Tuning an antibody Fv against a bacterial plasmid stabilization protein

A binder for this site on a bacterial plasmid stabilization protein had to handle three kinds of chemistry at once: the exposed backbone of a strand, a patch of phenylalanines and other hydrophobic side chains, and charges of both signs on the neighbouring helices. All structures and binding effects described here were predicted in silico, not measured.

Target sequence: MQIYFTENFKKKFNKLPGKIQDKFEKRLDMFIKTPSHPFLKVHPLRGNLIGYRAFSVTGDYRVVYKLIDKNSAKFISIGTHAQVYE

Starting Fv: VH: QVQLVQSGAEVKKPGSSVKVSCKASGGTYDRYIDGWVRQAPGQGLEWVGSVLPDSGTANYARKFQGRVTITADKSSNIAYMELTSLRFEDTAVYYCARNNLPIKSGIGDITYYYFAVWGQGTTVTVSS VL: QSALTQPPSASGSPGQSVTISCTGTYNNGREIKNVSWYQQHAGKVPKLMIFEVNKRPSGVPDRFSGSKSGNTASLTVSGLQAEDEADYYCSSSGFLSTAMVFGGGTKLTVL

Co-folded model of the target and the binder:
């Protein structure tokens, strides 16, 4: 899986607590190797986020992404459940 | 094997500008990052800034912000560093350096990076 | 961006091992990641010796090794030789950032 990042994602990532940044990098490695890994809890999003998907980083933290094609994904945003789904 | 060849030594007066070039030869990958590192006499290595030639995106060390411009011409394989409002303390050897992307497998953007290939250095001397 | 702290000097006798430390954190308390090490002989250009904490480029002898524990990365030079006398710099960059920092350098003397 080939990963790309939006400027919004990079901006939000840089504001995260260091421990969340560390956990994201581990979950990123997991996503690259096995996008369907059960620990990621991948699911499609609804409503105004239809066409996007999310995976779990740790605790309340999520990544919002969309598939560009079957082998590529674009990471849109990262943050707590409230921050990314509102 | 990629080689980086820099422009020749420069002697400049305070308040003037210098533009150093760095030409890559011996092969070109699709994506790479070009960086600039300087070393004042008797001192350590100091990062000046880096550029991603595909997007033109550049980032600079805070102390150079507003005085440095780093650019790249992907078609000619030449990168440039321009430093303006020169001061005596800007006297240094300026190195260009490069690595191919992706650094991390599976990532289409810059991640952590390091410099695999270095130019020979360009001595810039600022004197009255 | 965080500063990287190295001892200003290190020394060892031929055949011995020497370890050079590199300590730092990012502003948010995060451990440094993806540390690289460069060797620079007097009057020469820097050369990459270690990347991604513990990996060697082709042509770098296996007596050069890297490690990291917490906030401290280490370069170990075993079987010390006269040609290893040089300055050594650690470096790190932030994830998804083009910002980079170098340590202050360590002068390694072979006695």
């Amino acid at each position: 899986m080939q990963i790309y990042f939006t400027e919004n994602f990079k901006k939000k990532f840089n504001k995260l607590p260091g421990k969340i940044q560390d956990k994201f990098e581990k979950r990123l490695d997991m996503f690259i190797k096995t996008p369907s890994h059960p620990f990621l809890k991948v699911h499609p999003l609804r409503g105004n986020l239809i066409g996007y998907r999310a995976f779990s980083v740790t605790g309340d933290y999520r990544v919002v992404y969309k598939l560009i094609d079957k082998n590529s994904a674009k990471f849109i945003s990262i943050g707590t459940h409230a921050q990314v789904y509102e | 094997q990629v080689q980086l060849v820099q422009s020749g030594a420069e002697v400049k007066k305070p308040g003037s500008s210098v533009k150093v070039s760095c030409k890559a030869s011996g092969g070109t990958y699709d994506r790479y990052i070009d960086g600039w590192v300087r070393q004042a006499p008797g001192q350590g290595l100091e990062w000046v800034g880096s550029v991603l030639p595909d997007s033109g995106t550049a980032n600079y060390a805070r102390k150079f912000q507003g005085r440095v411009t780093i650019t790249a011409d992907k078609s000619s394989n030449i990168a440039y560093m321009e430093l303006t409002s020169l001061r005596f303390e800007d006297t240094a050897v300026y190195y260009c350096a490069r690595n191919n992307l992706p650094i991390k497998s599976g990532i289409g953007d810059i991640t952590y990076y390091y410099f695999a290939v270095w130019g020979q250095g360009t001595t810039v001397t600022v004197s009255s | 961006q965080s500063a990287l702290t190295q001892p200003p000097s290190a020394s060892g006798s031929p055949g011995q091992s020497v370890t050079i430390s590199c300590t730092g954190t990012y502003n948010n308390g995060r451990e440094i990641k993806n540390v690289s090490w460069y060797q620079q002989h007097a009057g020469k250009v820097p050369k990459l010796m270690i990347f991604e904490v513990n990996k060697r480029p082709s042509g770098v002898p296996d007596r050069f090794s890297g490690s990291k524990s917490g906030n401290t990365a280490s370069l170990t030079v075993s079987g010390l030789q006269a040609e290893d006398e040089a300055d050594y710099y650690c470096s790190s960059s932030g994830f998804l950032s083009t910002a980079m920092v170098f340590g202050g350098g360590t002068k390694l003397t072979v006695l």

Numbering is sequential along each chain. Residues marked heavy or light belong to the antibody, and all others to the target.

At the start, CDR-H3 ran along the strand, with heavy G106 and G108 making backbone hydrogen bonds to I3. Heavy I107 and light F95 and L96 covered the hydrophobic patch. Heavy D109 paired with K10 and heavy Y112 with E25, while light N28, R30 and K33 faced the helix bearing Q21, D22 and E25. Each round altered the current lead, initially this starting design, and was compared with it.

Round 1. With heavy G106W, the predicted interaction was essentially undisturbed. The backbone hydrogen bond to I3 survived, and the indole added packing against Q2. The position evidently had room for a large side chain, but filling it this way brought no clear gain, and the change was not kept.

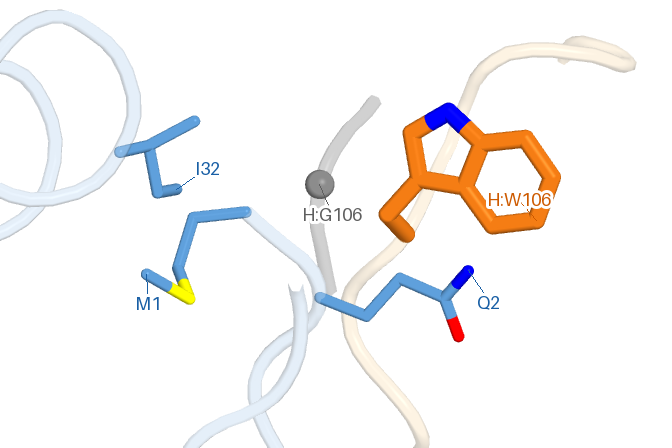
Heavy G106W beside target M1, Q2 and I32, with the old side chain gray, the new one orange and the target's residues blue. The close-ups each come from a single predicted structure, whose polar contacts are dashed; some don't hold up in repeat predictions, and the text doesn't count them.

Round 2. By the model's reckoning, the heavy G108D variant was a stronger binder than the current lead. Glycine had offered only its backbone to I3; aspartate kept that bond and also rested against Y4. The added surface, and perhaps a less flexible loop, may explain the gain. This variant became the current lead.

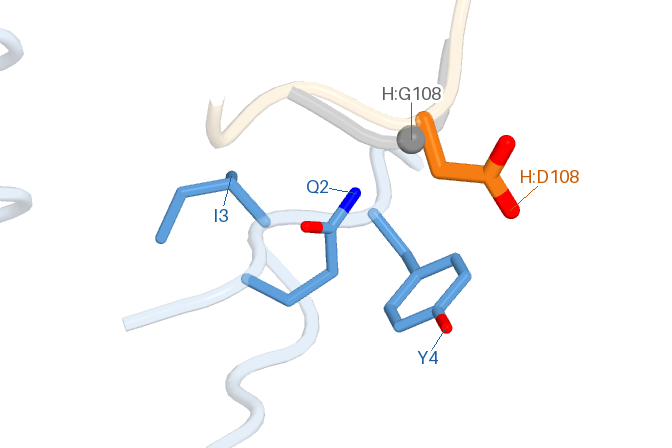
Heavy G108D with target Q2, I3 and Y4.

Round 3. What heavy D109Q did to predicted binding was weaken it sharply. Aspartate had packed on F5 and formed a salt bridge with K10. Glutamine lay against Y4 and F5 and hydrogen-bonded to the F5 backbone, but its neutral amide could not supply the ion pair. The lost charge was the likely cause, and the aspartate stayed.

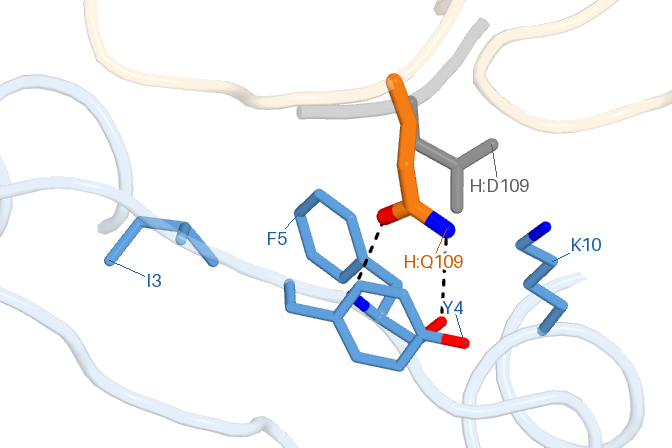
Heavy D109Q with target I3, Y4, F5 and K10.

Round 4. Variant light A99T behaved in the model as a binder about equivalent to the current lead. Neither alanine nor threonine at this CDR-L3 position touched the target consistently, so the added hydroxyl had little to act on. The change was not adopted.

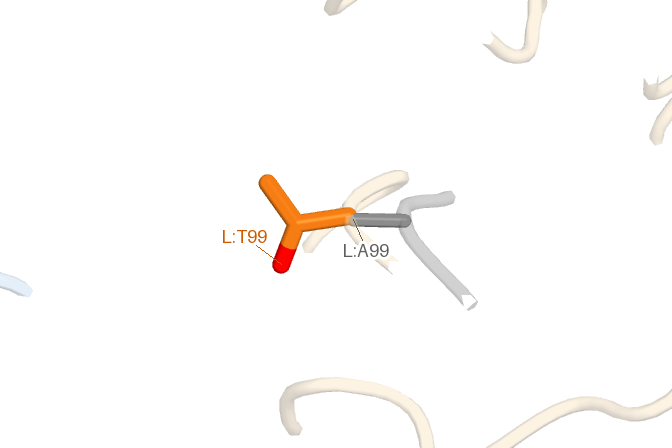
Light A99T, with no target residue close enough to be drawn.

Round 5. Due to heavy Y112R, the computed interaction was badly undermined. Tyrosine had both packed against E25 and hydrogen-bonded to it. Arginine might seem a natural partner for glutamate, yet it made no lasting target contact, and light R30 also lost its packing on D22. A well-placed ring apparently mattered more than a complementary charge, and tyrosine was retained.

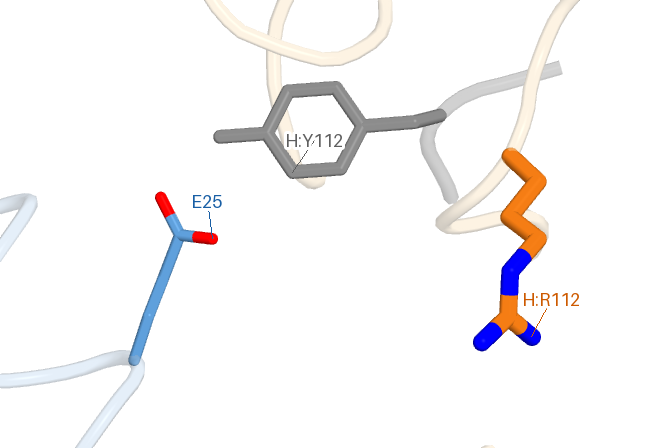
Heavy Y112R with target E25.

Round 6. The variant combining heavy G106I, I107T and D109E was, by the model's reckoning, a far weaker binder. Heavy I106 reached I32, but the smaller, polar heavy T107 held only F5, giving up L28 and I32. Heavy E109 kept the K10 salt bridge while leaving F5, and heavy K104 lost a salt bridge with D29. Poorer hydrophobic cover was a plausible cause, though no change was isolated. All three were dropped.

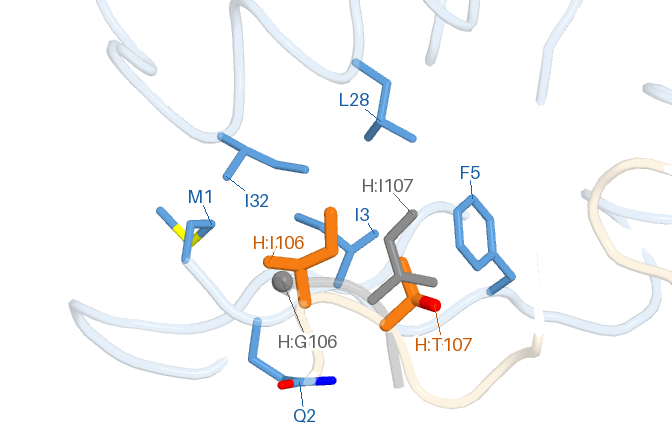
Heavy G106I and I107T with target M1, Q2, I3, F5, L28 and I32.

Round 7. Heavy D108Y left predicted binding much as it was. Tyrosine, like aspartate, bonded to I3 through its backbone and packed on Y4. That such different residues served equally suggested that the gain in round 2 had not depended on negative charge. The current lead kept its aspartate.

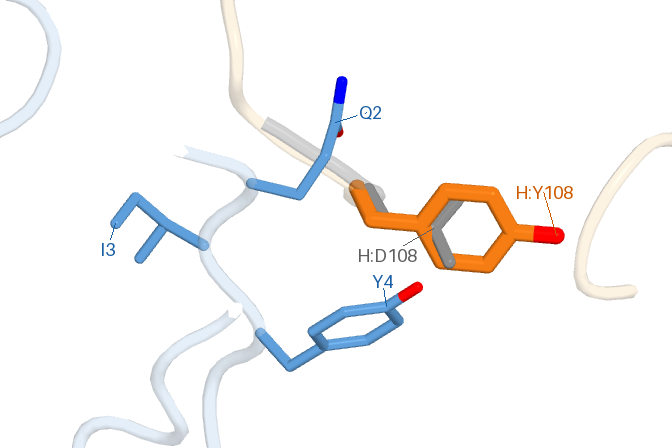
Heavy D108Y with target Q2, I3 and Y4.

Round 8. Variant light G94I behaved in the prediction as an improved binder. Glycine had made no regular target contact, and isoleucine only grazed N14, but nearby light L96 now packed on K10. So little direct contact hardly explained the gain; the branched side chain may instead have steadied CDR-L3. This became the current lead.

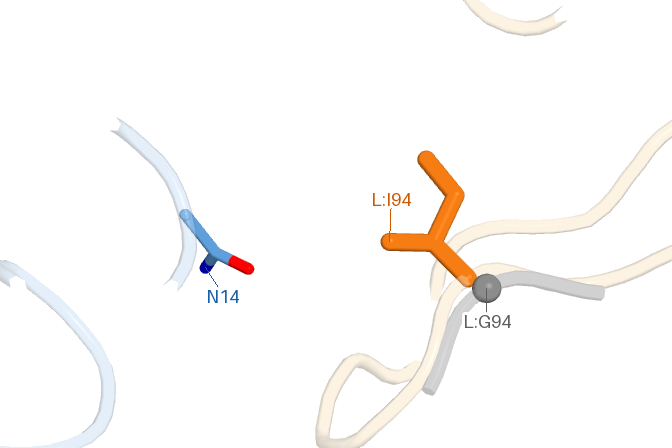
Light G94I with target N14.

Round 9. Due to light N28L, the modelled interaction was severely undermined. The asparagine had hydrogen-bonded to Q21 and to the backbone of L16, which leucine's hydrocarbon side chain could not do, and the position lost touch with the target. Light R30 picked up a hydrogen bond to Q21 and light K33 a salt bridge with E25, but these apparently did not compensate. Asparagine stayed.

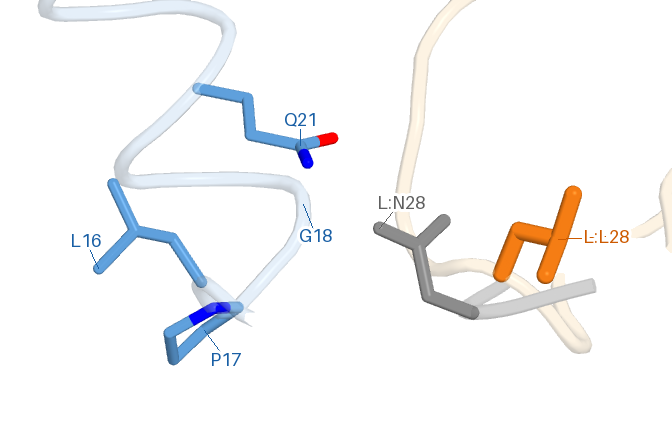
Light N28L with target L16, P17, G18 and Q21.

Round 10. By the model's reckoning, the heavy D109W variant bound far more weakly than the current lead. Tryptophan packed on K10 in place of the salt bridge and no longer touched F5. Light L96 shifted from K10 to F13, and heavy K104 parted from D29. As in round 3, packing seemed a poor substitute for the carboxylate, and the change was discarded.

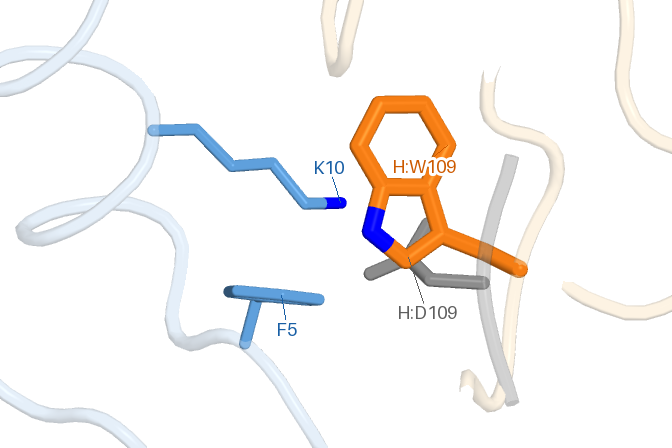
Heavy D109W with target F5 and K10.

Round 11. What heavy G106H, heavy D109W and light F95Y together did to expected binding was weaken it greatly. Heavy H106 added hydrogen bonds to M1 and Q2 and packed on I32. However, the K10 salt bridge was again missing, light Y95 lacked phenylalanine's contact with L28, and light L96 left F9 and K10 for F13. Heavy D109W had been very costly alone, so the other two changes could not be judged. None was kept.

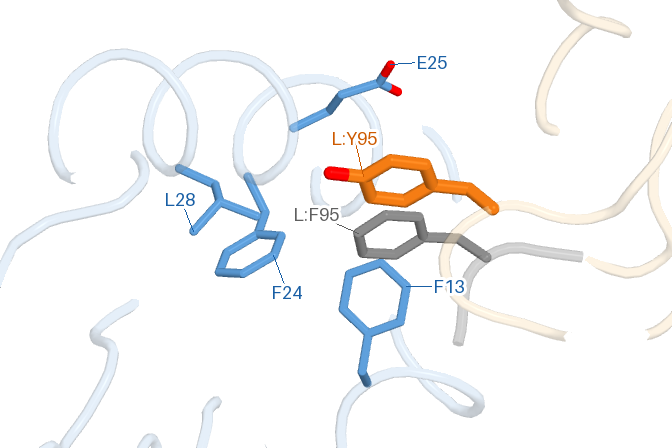
Light F95Y with target F13, F24, E25 and L28.

Round 12. The variant with heavy S105N, heavy D109T and light N28D behaved in the model as a deeply compromised binder. Heavy N105 only brushed I32, as serine had. Heavy T109 kept F5 but had no charge for K10. Light D28 lost the hydrogen bonds to L16 and Q21 and merely skimmed G18 and Q21, perhaps because a carboxylate cannot donate a hydrogen bond as an amide can. Either loss could have mattered, and the set was dropped.

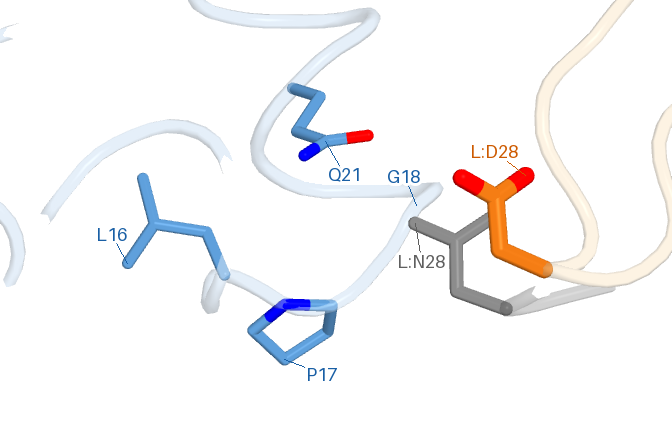
Light N28D with target L16, P17, G18 and Q21.

Round 13. Due to light L96V, the predicted interaction was undermined. Leucine had packed on F5, F9 and K10; the shorter valine exchanged F9 for F13, and the heavy K104 bridge to D29 also lapsed. Leucine's longer reach probably suited this aromatic cluster better, and it was retained.

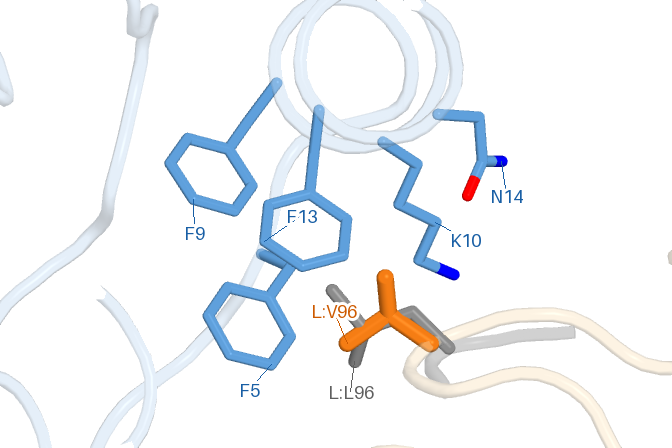
Light L96V with target F5, F9, K10, F13 and N14.

Round 14. The variant carrying heavy G106V, light R30F and light L96G was reckoned by the model to be a much weaker binder, and it docked in a different pose. Light R30 had formed salt bridges with D22 and E25, whereas light F30 lay on F5, K10 and F13, much of light L96's former ground. Light G96 made a backbone hydrogen bond to E25, and heavy V106 lost I3. Removing charged and hydrophobic anchors together may have let the antibody reorient. The changes were rejected.

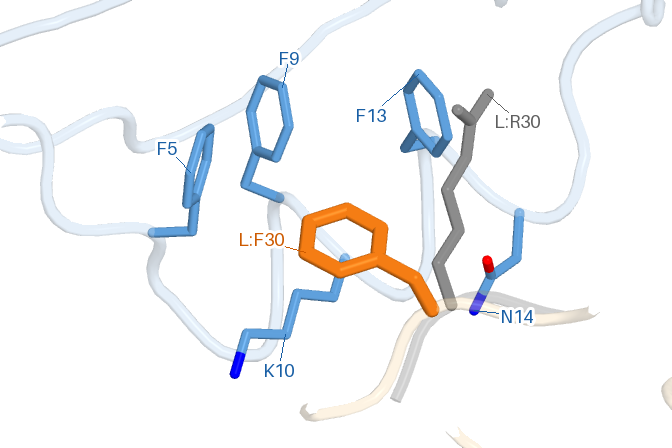
Light R30F with target F5, F9, K10, F13 and N14, with the old binder laid onto the new pose.

Round 15. What heavy K104R, G106R and D108R jointly did to predicted binding was strengthen it. Heavy R106 and R108 both kept their backbone bonds to I3, the former adding packing on I32 and the latter covering Q2 as well as Y4. Heavy R104 gave up the D29 salt bridge, and heavy D109 left F5, so neither contact seemed essential. The long arginine side chains may have helped by covering more surface, though no single change could be credited. All three entered the current lead.

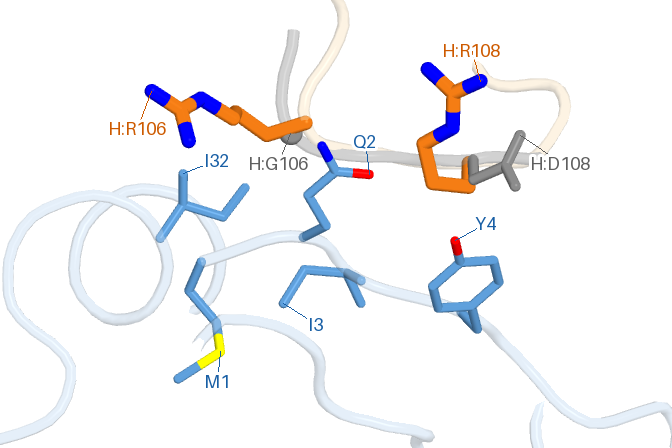
Heavy D108R and G106R with target M1, Q2, I3, Y4 and I32.

Round 16. The variant with heavy R108G, light R30K and light F95Y behaved in the prediction as a compromised binder. Heavy G108 kept the I3 bond but gave up Q2 and Y4. Light K30 preserved the salt bridges to D22 and E25 without packing on D22, light Y95 matched phenylalanine's contacts, and light L96 lost F9. The return to glycine was a reasonable suspect given round 2, but was not isolated. The current lead stood.

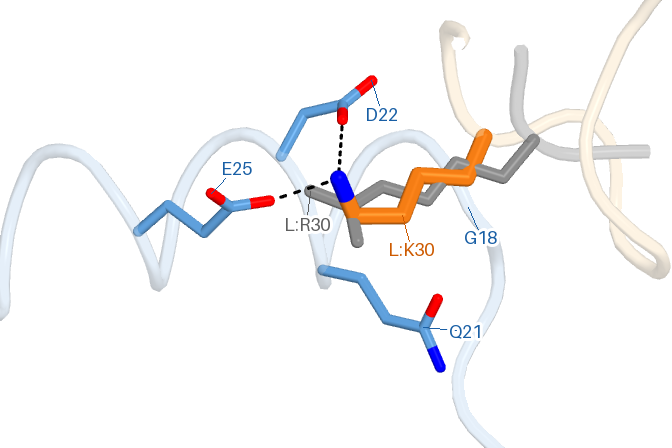
Light R30K with target G18, Q21, D22 and E25.

Round 17. Due to heavy R108T, the computed interaction was weakened. Threonine still packed on Q2 and Y4 and even added a side-chain hydrogen bond to the I3 backbone, while heavy D109 regained F5. These contacts did not explain the decline. Arginine's length or charge may have contributed something they did not show, and it was kept.

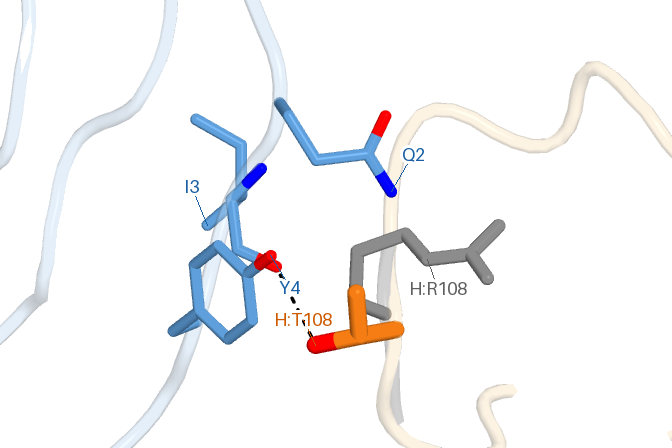
Heavy R108T with target Q2, I3 and Y4.

Round 18. By the model's reckoning, the heavy R106H variant was about as good a binder as the current lead. Histidine preserved the I3 backbone bond and the packing on I32, and added a hydrogen bond to Q2. The position therefore did not seem to require arginine in particular, but with no clear gain the change was not adopted.

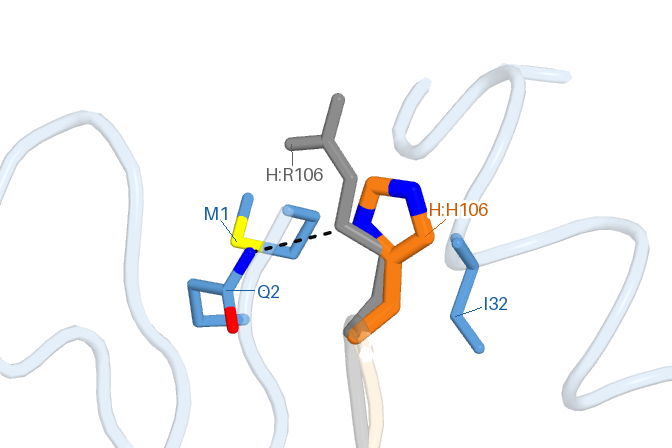
Heavy R106H with target M1, Q2 and I32.

The best design overall came from round 15. It differed from the start by heavy K104R, G106R and G108R and light G94I, and was predicted to bind far better, with a confidently modelled interface.

Final Fv: VH: QVQLVQSGAEVKKPGSSVKVSCKASGGTYDRYIDGWVRQAPGQGLEWVGSVLPDSGTANYARKFQGRVTITADKSSNIAYMELTSLRFEDTAVYYCARNNLPIRSRIRDITYYYFAVWGQGTTVTVSS VL: QSALTQPPSASGSPGQSVTISCTGTYNNGREIKNVSWYQQHAGKVPKLMIFEVNKRPSGVPDRFSGSKSGNTASLTVSGLQAEDEADYYCSSSIFLSTAMVFGGGTKLTVL

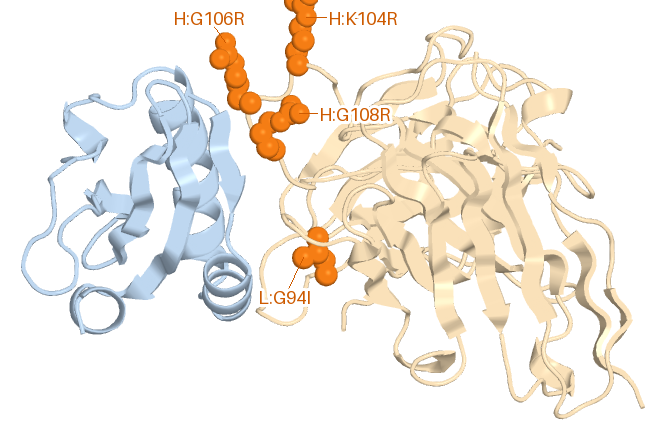
The whole final complex, with the target pale blue, the binder pale orange and the side chains that differ from the start as orange spheres.

Along this target's strand, the predictions favored backbone pairing of heavy 106 and 108 with I3. Heavy 106 tolerated varied side chains, while heavy 108 benefited from one that reached Y4, with arginine preferred to threonine. On the hydrophobic patch, they favored leucine over valine at light 96, supported by isoleucine at light 94. Heavy I107 and light F95 also carried this patch, although neither was changed alone.

Among the polar contacts, the predictions favored aspartate at heavy 109 for K10, tyrosine at heavy 112 for E25, and asparagine at light 28 for Q21 and the L16 backbone. Positive side chains at light 30 and 33 met the acidic helix, though their value was not tested separately. The changes to avoid were those that neutralized heavy 109, removed the hydrogen bonds of light 28, traded the heavy 112 ring for arginine or shortened light 96. New contacts elsewhere did not make up for those losses in the model.